Interviewer: This site on mitochondrial cardiolipin hydrolase mixes exposed backbone with charged and nonpolar side chains, so a binder must make up for the water it displaces from polar groups.

The target sequence is: MGRLRWRVAAAVLPWVLRWLRYGRRRRRLRREVLFFPSQVTCTEALLRAPGAAPSALPDSCPCGLPHGESSLSRLMRALLAARVSLELCLFAFSSPQLGRAVQLLHQRGVRVRVVTDCDYIGPPGSTRSHLVLSAGIQVRHDQDLGYMHHKFAVVDRRVLITGSLNWTTQAIQNNRENVLIMEDDEYVRLFLEEFERIWEEFNPRKYTFFPQKKKSH

The starting 68-residue minibinder is: MKPIEELLKDKEKMEEFFEYIRKNYIHFKNAKIEDFEPYDAEKDEKTGGYFIALIDKEGSLYYFYWKP

This is the structural model for those sequences.
């Protein structure tokens, strides 16, 4: 009597556990869409305490900006949640706020890799561009053979951030843009595979005859 | 002579630069000069600091701003 009940429980339990995990995992998966232009709000609280609500900032903040959530602040929170790794595949990356978030993650020991277009790494004098990446972050860029026009990020190999948004002040504040923030094991794997292909393609040690710096536009 | 070539020939400055990055960047706390090659360097005339690019043996680029 007990052996039969045990065999039935043993045969069904793995299936039930898999089914329960699938349901809970799917319900907890983050899926969020952000639309731009973003309101210009203070982001200082996010940099000091990434989990803190924006309303926790004192009214006497010297920034002179509204306090509250914006599409930019929600994007920054998605980045600042990183604990292990961050892959960035961005045509243009010059936003001071997003740059500070990425630098902070790198300073905390998060493994950051950046693929970008060479205009982003262009001549000295673009203080925003140089300040964003001039923090010992691993960078690779295309060699003027075509535009690397992606705008995606992968956080902790678990969260995909992708859309139309260049990570620039112009796009964030003035352009009509969309950004998806989603947990999806299959799409994360596909985008990481694309990142690794580009990462290897843009290895400067594999270039043989072309300048390592792209012409500016 | 290019700014990178002047900087590279100054061994004392390169040791000072590596001491700076070992102190200020957790990923570089054990960085050794022999593990990197200079990739690019340029003086920022506006601030007097240097933009310095290093390349490691695997091909990764690392950019720094350094005002000694």
């Amino acid at each position: 009597m007990g052996r039969l009940r045990w065999r039935v429980a043993a045969a069904v339990l793995p299936w039930v556990l898999r089914w329960l995990r699938y349901g809970r995992r799917r319900r907890r998966l983050r899926r969020e869409v952000l639309f731009f232009p973003s309101q210009v709000t203070c982001t200082e609280a996010l940099l000091r305490a990434p989990g803190a609500a924006p309303s926790a900032l004192p009214d006497s903040c010297p920034c002179g900006l509204p306090h509250g959530e914006s599409s930019l602040s929600r994007l920054m929170r998605a980045l600042l949640a990183a604990r292990v790794s961050l892959e960035l595949c961005l045509f243009a990356f010059s936003s001071p706020q997003l740059g500070r978030a990425v630098q902070l993650l790198h300073q905390r020991g998060v493994r950051v890799r950046v693929v970008t277009d060479c205009d982003y790494i262009g001549p000295p004098g673009s203080t925003r561009s140089h300040l964003v990446l001039s923090a010992g972050i691993q960078v690779r860029h295309d060699q003027d053979l075509g535009y690397m026009h992606h705008k995606f990020a992968v956080v902790d190999r678990r969260v995909l951030i992708t859309g139309s948004l260049n990570w620039t002040t112009q796009a964030i504040q003035n352009n009509r843009e969309n950004v998806l923030i989603m947990e999806d094991d299959e799409y994360v794997r596909l985008f990481l595979e694309e990142f690794e292909r580009i990462w290897e393609e843009f290895n400067p040690r594999k270039y043989t005859f072309f300048p390592q710096k792209k012409k500016s536009h | 002579m290019k700014p990178i070539e002047e900087l590279l020939k100054d061994k004392e400055k390169m040791e000072e630069f590596f001491e700076y990055i070992r102190k200020n960047y957790i990923h570089f706390k054990n960085a050794k000069i022999e593990d990197f090659e200079p990739y690019d360097a340029e003086k920022d005339e506006k601030t007097g600091g240097y933009f310095i690019a290093l390349i490691d043996k695997e091909g990764s680029l690392y950019y720094f701003y350094w005002k000694p």

How do they meet?

Designer: The binder's third strand pairs with the backbone of target Ala135, Gly136 and Val139, flanked by contacts from other strands and loops. All structures and binding effects here are computed, not measured.

Interviewer: Weaker or stronger: the binder with S60E?

Designer: Much weaker, by prediction. Binder Ser60, on the third strand, hydrogen-bonds to target Gln138 and Arg140. Glutamate yields no reliable pose, perhaps because its charge is hard to bury, even near arginine.

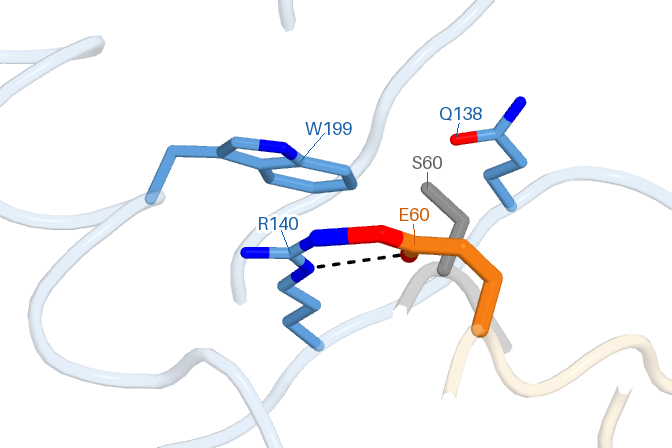
S60E, with the old side chain gray, the new one orange, and target Gln138, Arg140 and Trp199 blue. Throughout, dashed lines are the polar contacts of just the one model drawn; the text follows the consensus of the predictions, so the two can differ.

Interviewer: Does L61R bind more tightly or more loosely than the current lead?

Designer: Far more loosely, as modelled. Binder Leu61, next along the strand, pairs with target Val139 and rests against Pro204. Arginine leaves the placement uncertain and probably suits those nonpolar neighbours poorly.

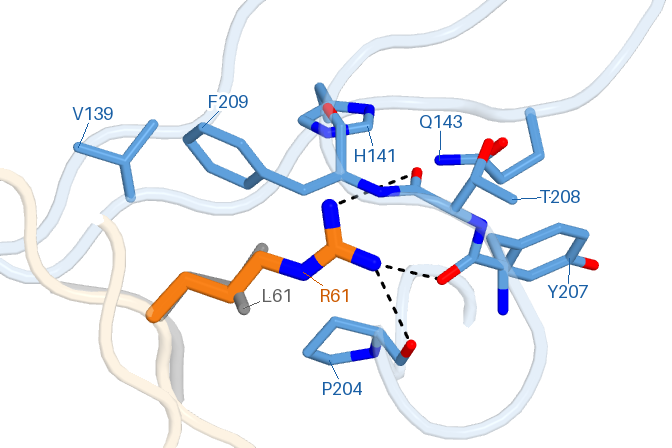
L61R near target Val139, His141 and Pro204.

Interviewer: Should I expect Y39S/D40F to boost binding?

Designer: No, expect a steep decline. On the binder's first strand, Tyr39 grazes target Pro204 and Asp40 meets target Lys213. Losing either the ring or the charge could matter, but no dependable structure distinguishes them.

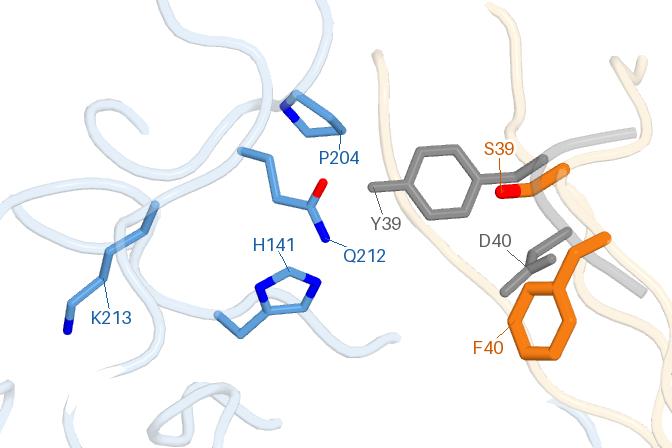
Y39S/D40F near target Pro204 and Lys213.

Interviewer: Assess whether K57E/L61Y damages binding.

Designer: It doesn't; predicted binding is stable. Binder loop position 57 keeps its backbone bond to target Arg205. Tyr61 adds packing against target Val139 and His141, while binder Ile55 loses target Pro204, possibly offsetting that. Neither mutation is kept.

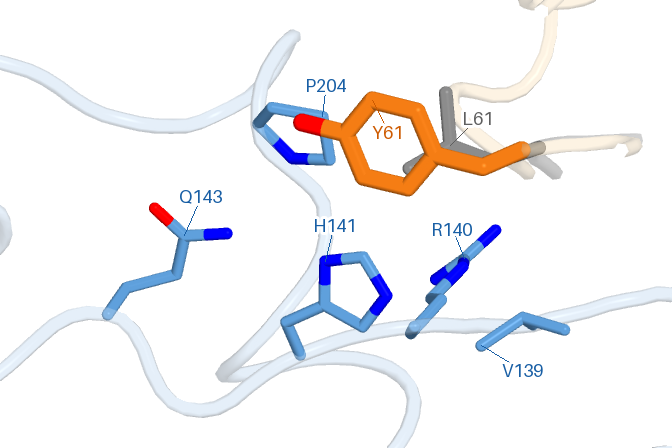
L61Y near target Val139, His141 and Pro204.

Interviewer: Weaker or stronger with I55W/S60G?

Designer: Much weaker in the prediction, with no settled pose. Binder Ile55, on the second strand, lies against target Pro204 and Arg205. Tryptophan may crowd them, while glycine removes serine's hydroxyl and may loosen the third strand.

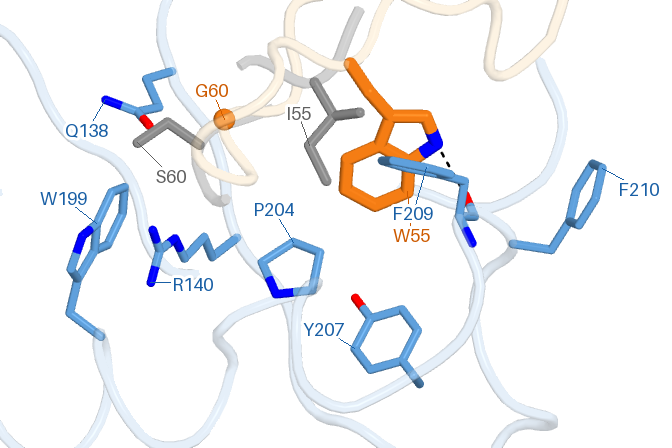
I55W/S60G near target Gln138, Arg140 and Pro204.

Interviewer: Does F28Y/L61I hold more tightly or more loosely?

Designer: Neither; it is predicted to bind about as well. The binder's loop Tyr28 adds a hydrogen bond to target Gly136's backbone, and Ile61 preserves leucine's contacts. That bond may merely replace one to water. The lead is unchanged.

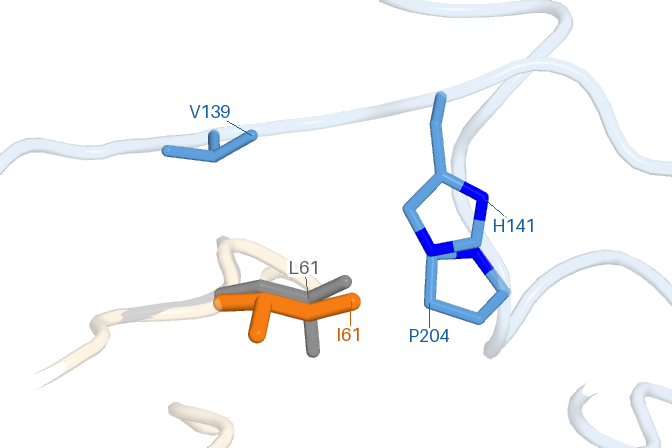
L61I near target Val139, His141 and Pro204.

Interviewer: Should I expect a boost from F51Y?

Designer: No, expect no real change. This second-strand ring trades target His130 for Pro124, Gly125 and Ser134, apparently an even exchange, and the candidate is set aside.

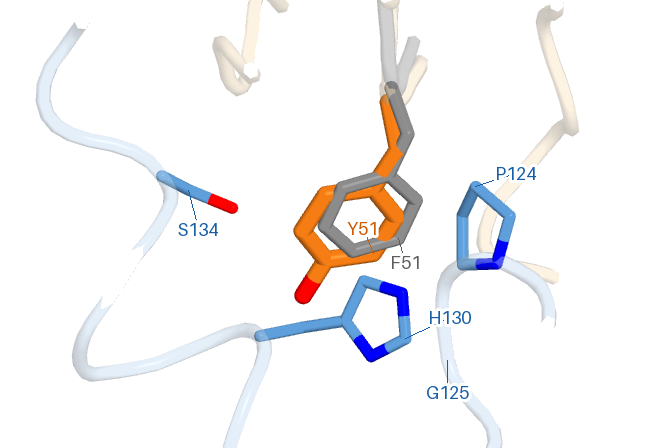
F51Y near target Pro124, Gly125, His130 and Ser134.

Interviewer: Assess whether K57E alone damages binding.

Designer: It doesn't; computed binding holds steady. The bond to target Arg205 involves backbone, which may explain why reversing the charge matters little. The lead retains lysine.

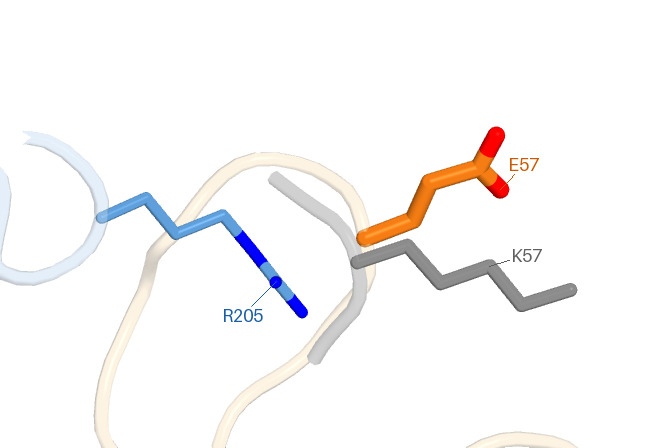
K57E near target Arg205.

Interviewer: Weaker or stronger with L61N?

Designer: Weaker, the prediction says, and its placement is uncertain. Asparagine is near leucine's size, so its polarity beside target Pro204, or its poorer fit to a strand, may be responsible.

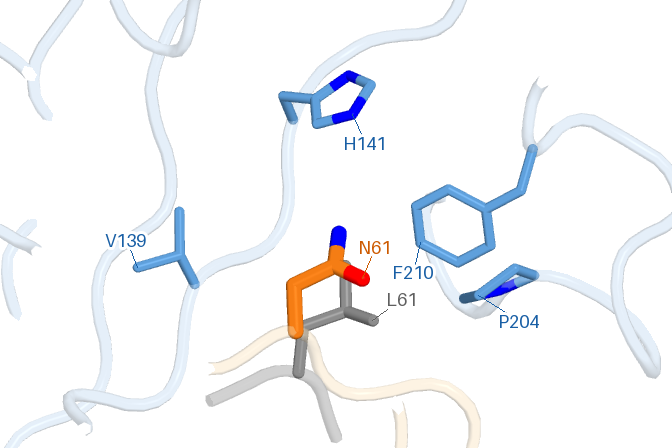
L61N near target Val139, His141 and Pro204.

Interviewer: Is Y62F/F64Y tighter or looser than the current lead?

Designer: Looser, as computed. Both third-strand rings originally touch target Gly136, and Tyr62 also meets target Gln138. One loses a hydroxyl and the other gains one, but without a trustworthy pose the contacts don't explain the decline.

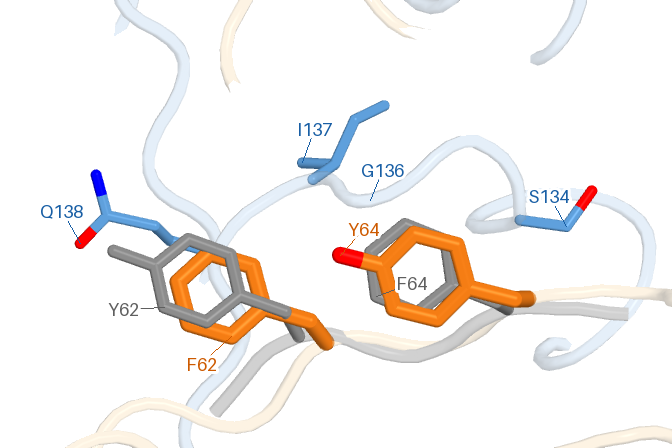
Y62F/F64Y near target Gly136 and Gln138.

Interviewer: Should I expect I55D/G59R to help?

Designer: No, expect a large drop, with no clear binding position. Aspartate puts charge where binder Ile55 meets target Pro204 and Arg205. Binder Gly59 skims those residues and target Arg140, so arginine there may bring crowding and repulsion.

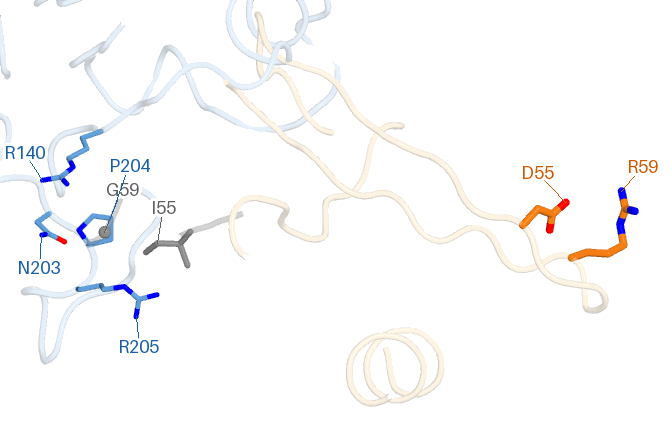
I55D/G59R laid onto the earlier design's pose, near target Arg140, Pro204 and Arg205.

Interviewer: Assess whether L61S damages binding.

Designer: It does; predicted binding suffers badly, and no convincing pose emerges. Small, polar serine probably cannot replace leucine's packing against target Pro204.

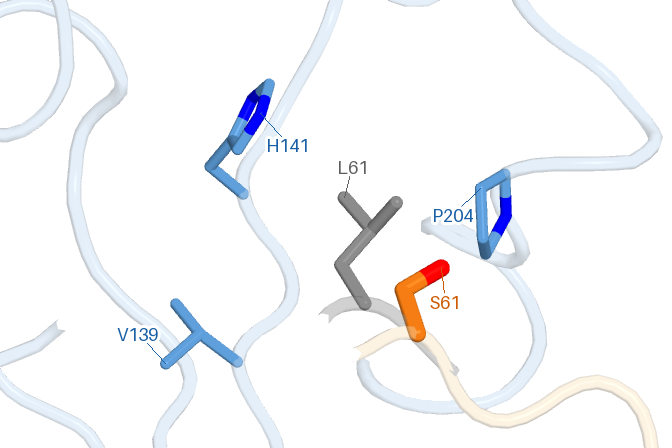
L61S near target Val139, His141 and Pro204.

Interviewer: Weaker or stronger with Y39F?

Designer: Neither, by prediction. Phenylalanine sits more fully against target Pro204, and binder Phe51 picks up target Leu131, without evident benefit. The hydroxyl seems dispensable, and the starting design remains the lead.

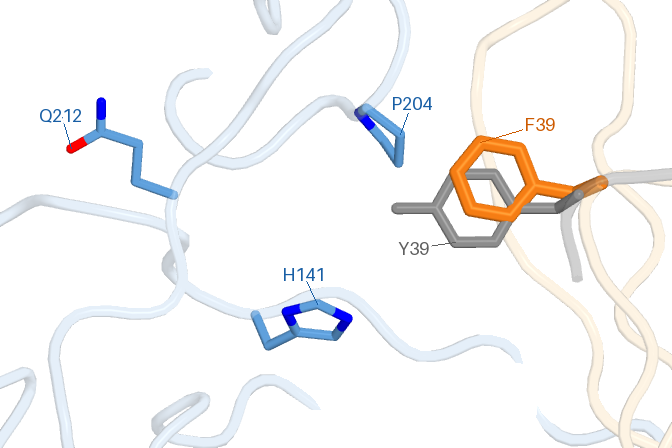
Y39F near target His141, Pro204 and Gln212.

Interviewer: Does F51Y/S60I bind more tightly or more loosely?

Designer: More tightly, as modelled, and it becomes the current lead. Ile60 gives up serine's hydrogen bonds but packs against target Gln138 and Trp199, while Tyr51 meets target His130 and Leu131. Binder Gly59 gains a backbone bond to target Arg140, although binder His27 and Ile55 lose some contact. Since F51Y alone is neutral, I infer that Ile60 drives the gain, possibly with Tyr51's help.

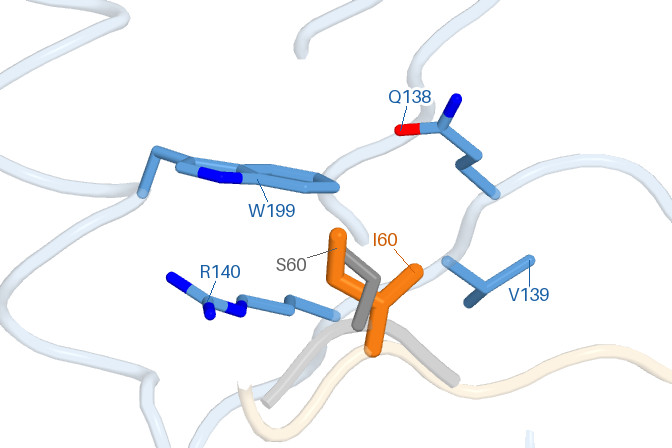
S60I near target Gln138, Arg140 and Trp199.

Interviewer: Should I expect L61Y to boost this lead?

Designer: Yes, a large boost is predicted, and it is carried forward. Tyrosine keeps the pairing and packing with target Val139 and extends to His141 and Pro204. Binder His27 regains its bond to target Val110, and Ile55 its contact with target Arg205. The same ring contacts bring no gain in K57E/L61Y, so the benefit seems to depend on the surrounding residues, perhaps Ile60.

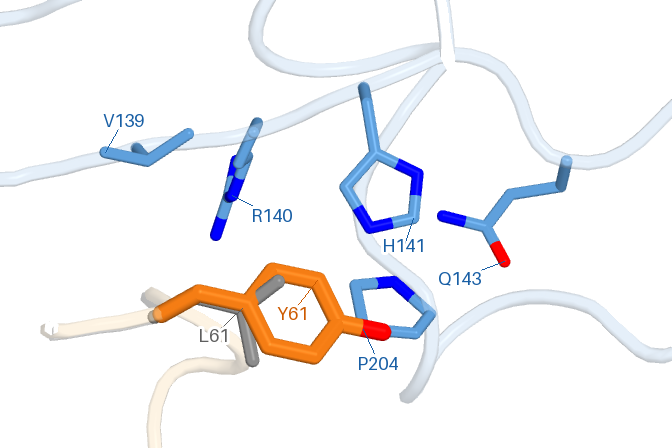
L61Y near target Val139, His141 and Pro204.

Interviewer: Assess whether E42L/I55A damages binding.

Designer: It does; modelled binding falls sharply, leaving the pose unresolved. In the lead, first-strand Glu42 touches target Gly125, and Ile55 touches target Arg205. Alanine may be too short to reach, but leucine could also be responsible.

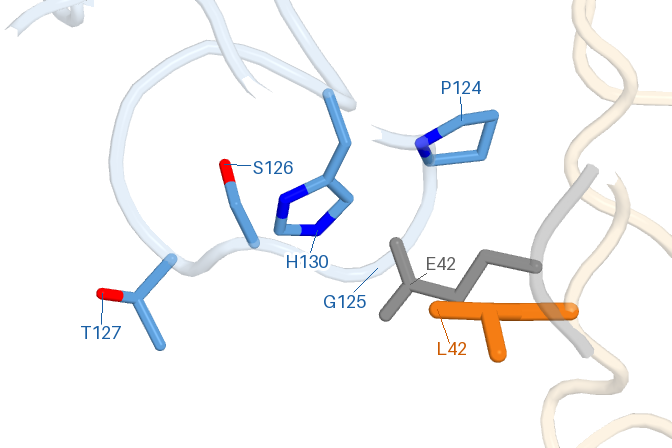
E42L near target Pro124, Gly125 and His130.

Interviewer: Weaker or stronger with Y61Q/Y63S?

Designer: Far weaker, by prediction, with no credible pose. Binder Tyr63 covers target Ile121, His130 and Val139, adjoining the patch under Tyr61. Removing both rings probably strips away the packing that shelters the paired backbone.

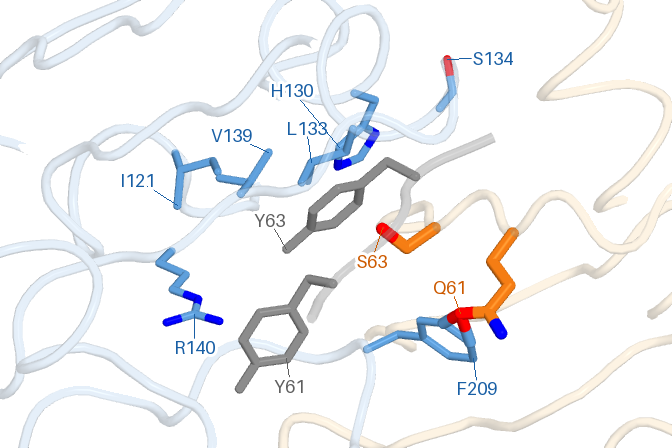
Y61Q/Y63S near target Ile121, His130 and Val139.

Interviewer: Is Y25V/E42V tighter or looser than the current lead?

Designer: Tighter, as computed, and both mutations stay. Binder loop position 25 now only brushes target Ala135, while Val42 meets target Pro124 instead of Gly125. Binder Tyr63 gains target Pro124 and Ser134, and binder Tyr65 pairs with Ser134's backbone. The smaller side chains may let the sheet settle closer, though neither can be credited alone.

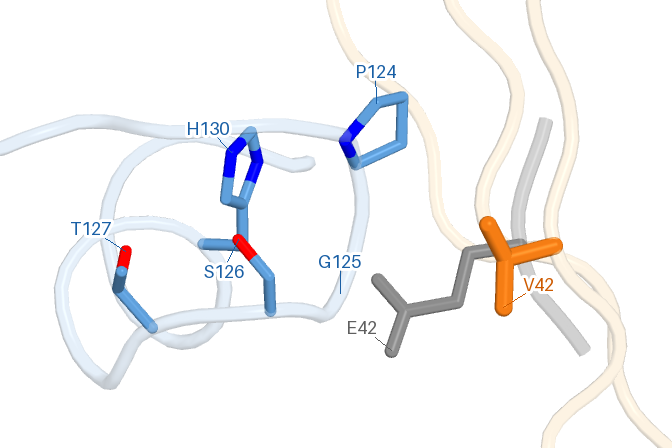
E42V near target Pro124, Gly125 and His130.

Interviewer: Which candidate is best overall?

Designer: The one carrying Y25V/E42V/F51Y/S60I/L61Y, predicted to bind far better than the start, with a confidently modelled interface.

Its sequence is: MKPIEELLKDKEKMEEFFEYIRKNVIHFKNAKIEDFEPYDAVKDEKTGGYYIALIDKEGIYYYFYWKP

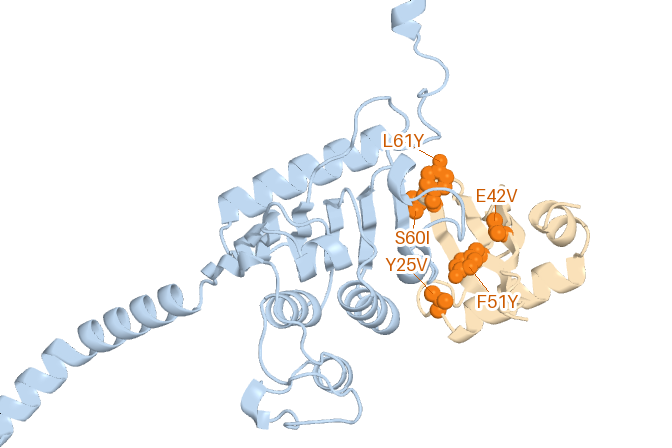
The final complex, with the target pale blue, the binder pale orange and side chains that differ from the start as orange spheres.

Interviewer: What does this target want from a binder?

Designer: The predictions favor a strand whose positions 61, 63 and 65 pair with the target backbone between Ser134 and Val139, surrounded by nonpolar packing. That means isoleucine at binder 60 against target Trp199, and tyrosines at 61 and 63 covering target Val139 and its neighbours. Valines at binder 25 and 42 are favored as a pair. At the edges, binder His27 bonds to target His106, and binder Glu37 forms a salt bridge with target Arg205, though neither is varied. Binder positions 28, 39 and 51 accept phenylalanine or tyrosine, and 57 accepts either charge.

The predictions disfavor glutamate at 60 and arginine, asparagine or serine at 61. Replacing Ile55 or Tyr63 also looks risky, although that evidence comes only from paired mutations.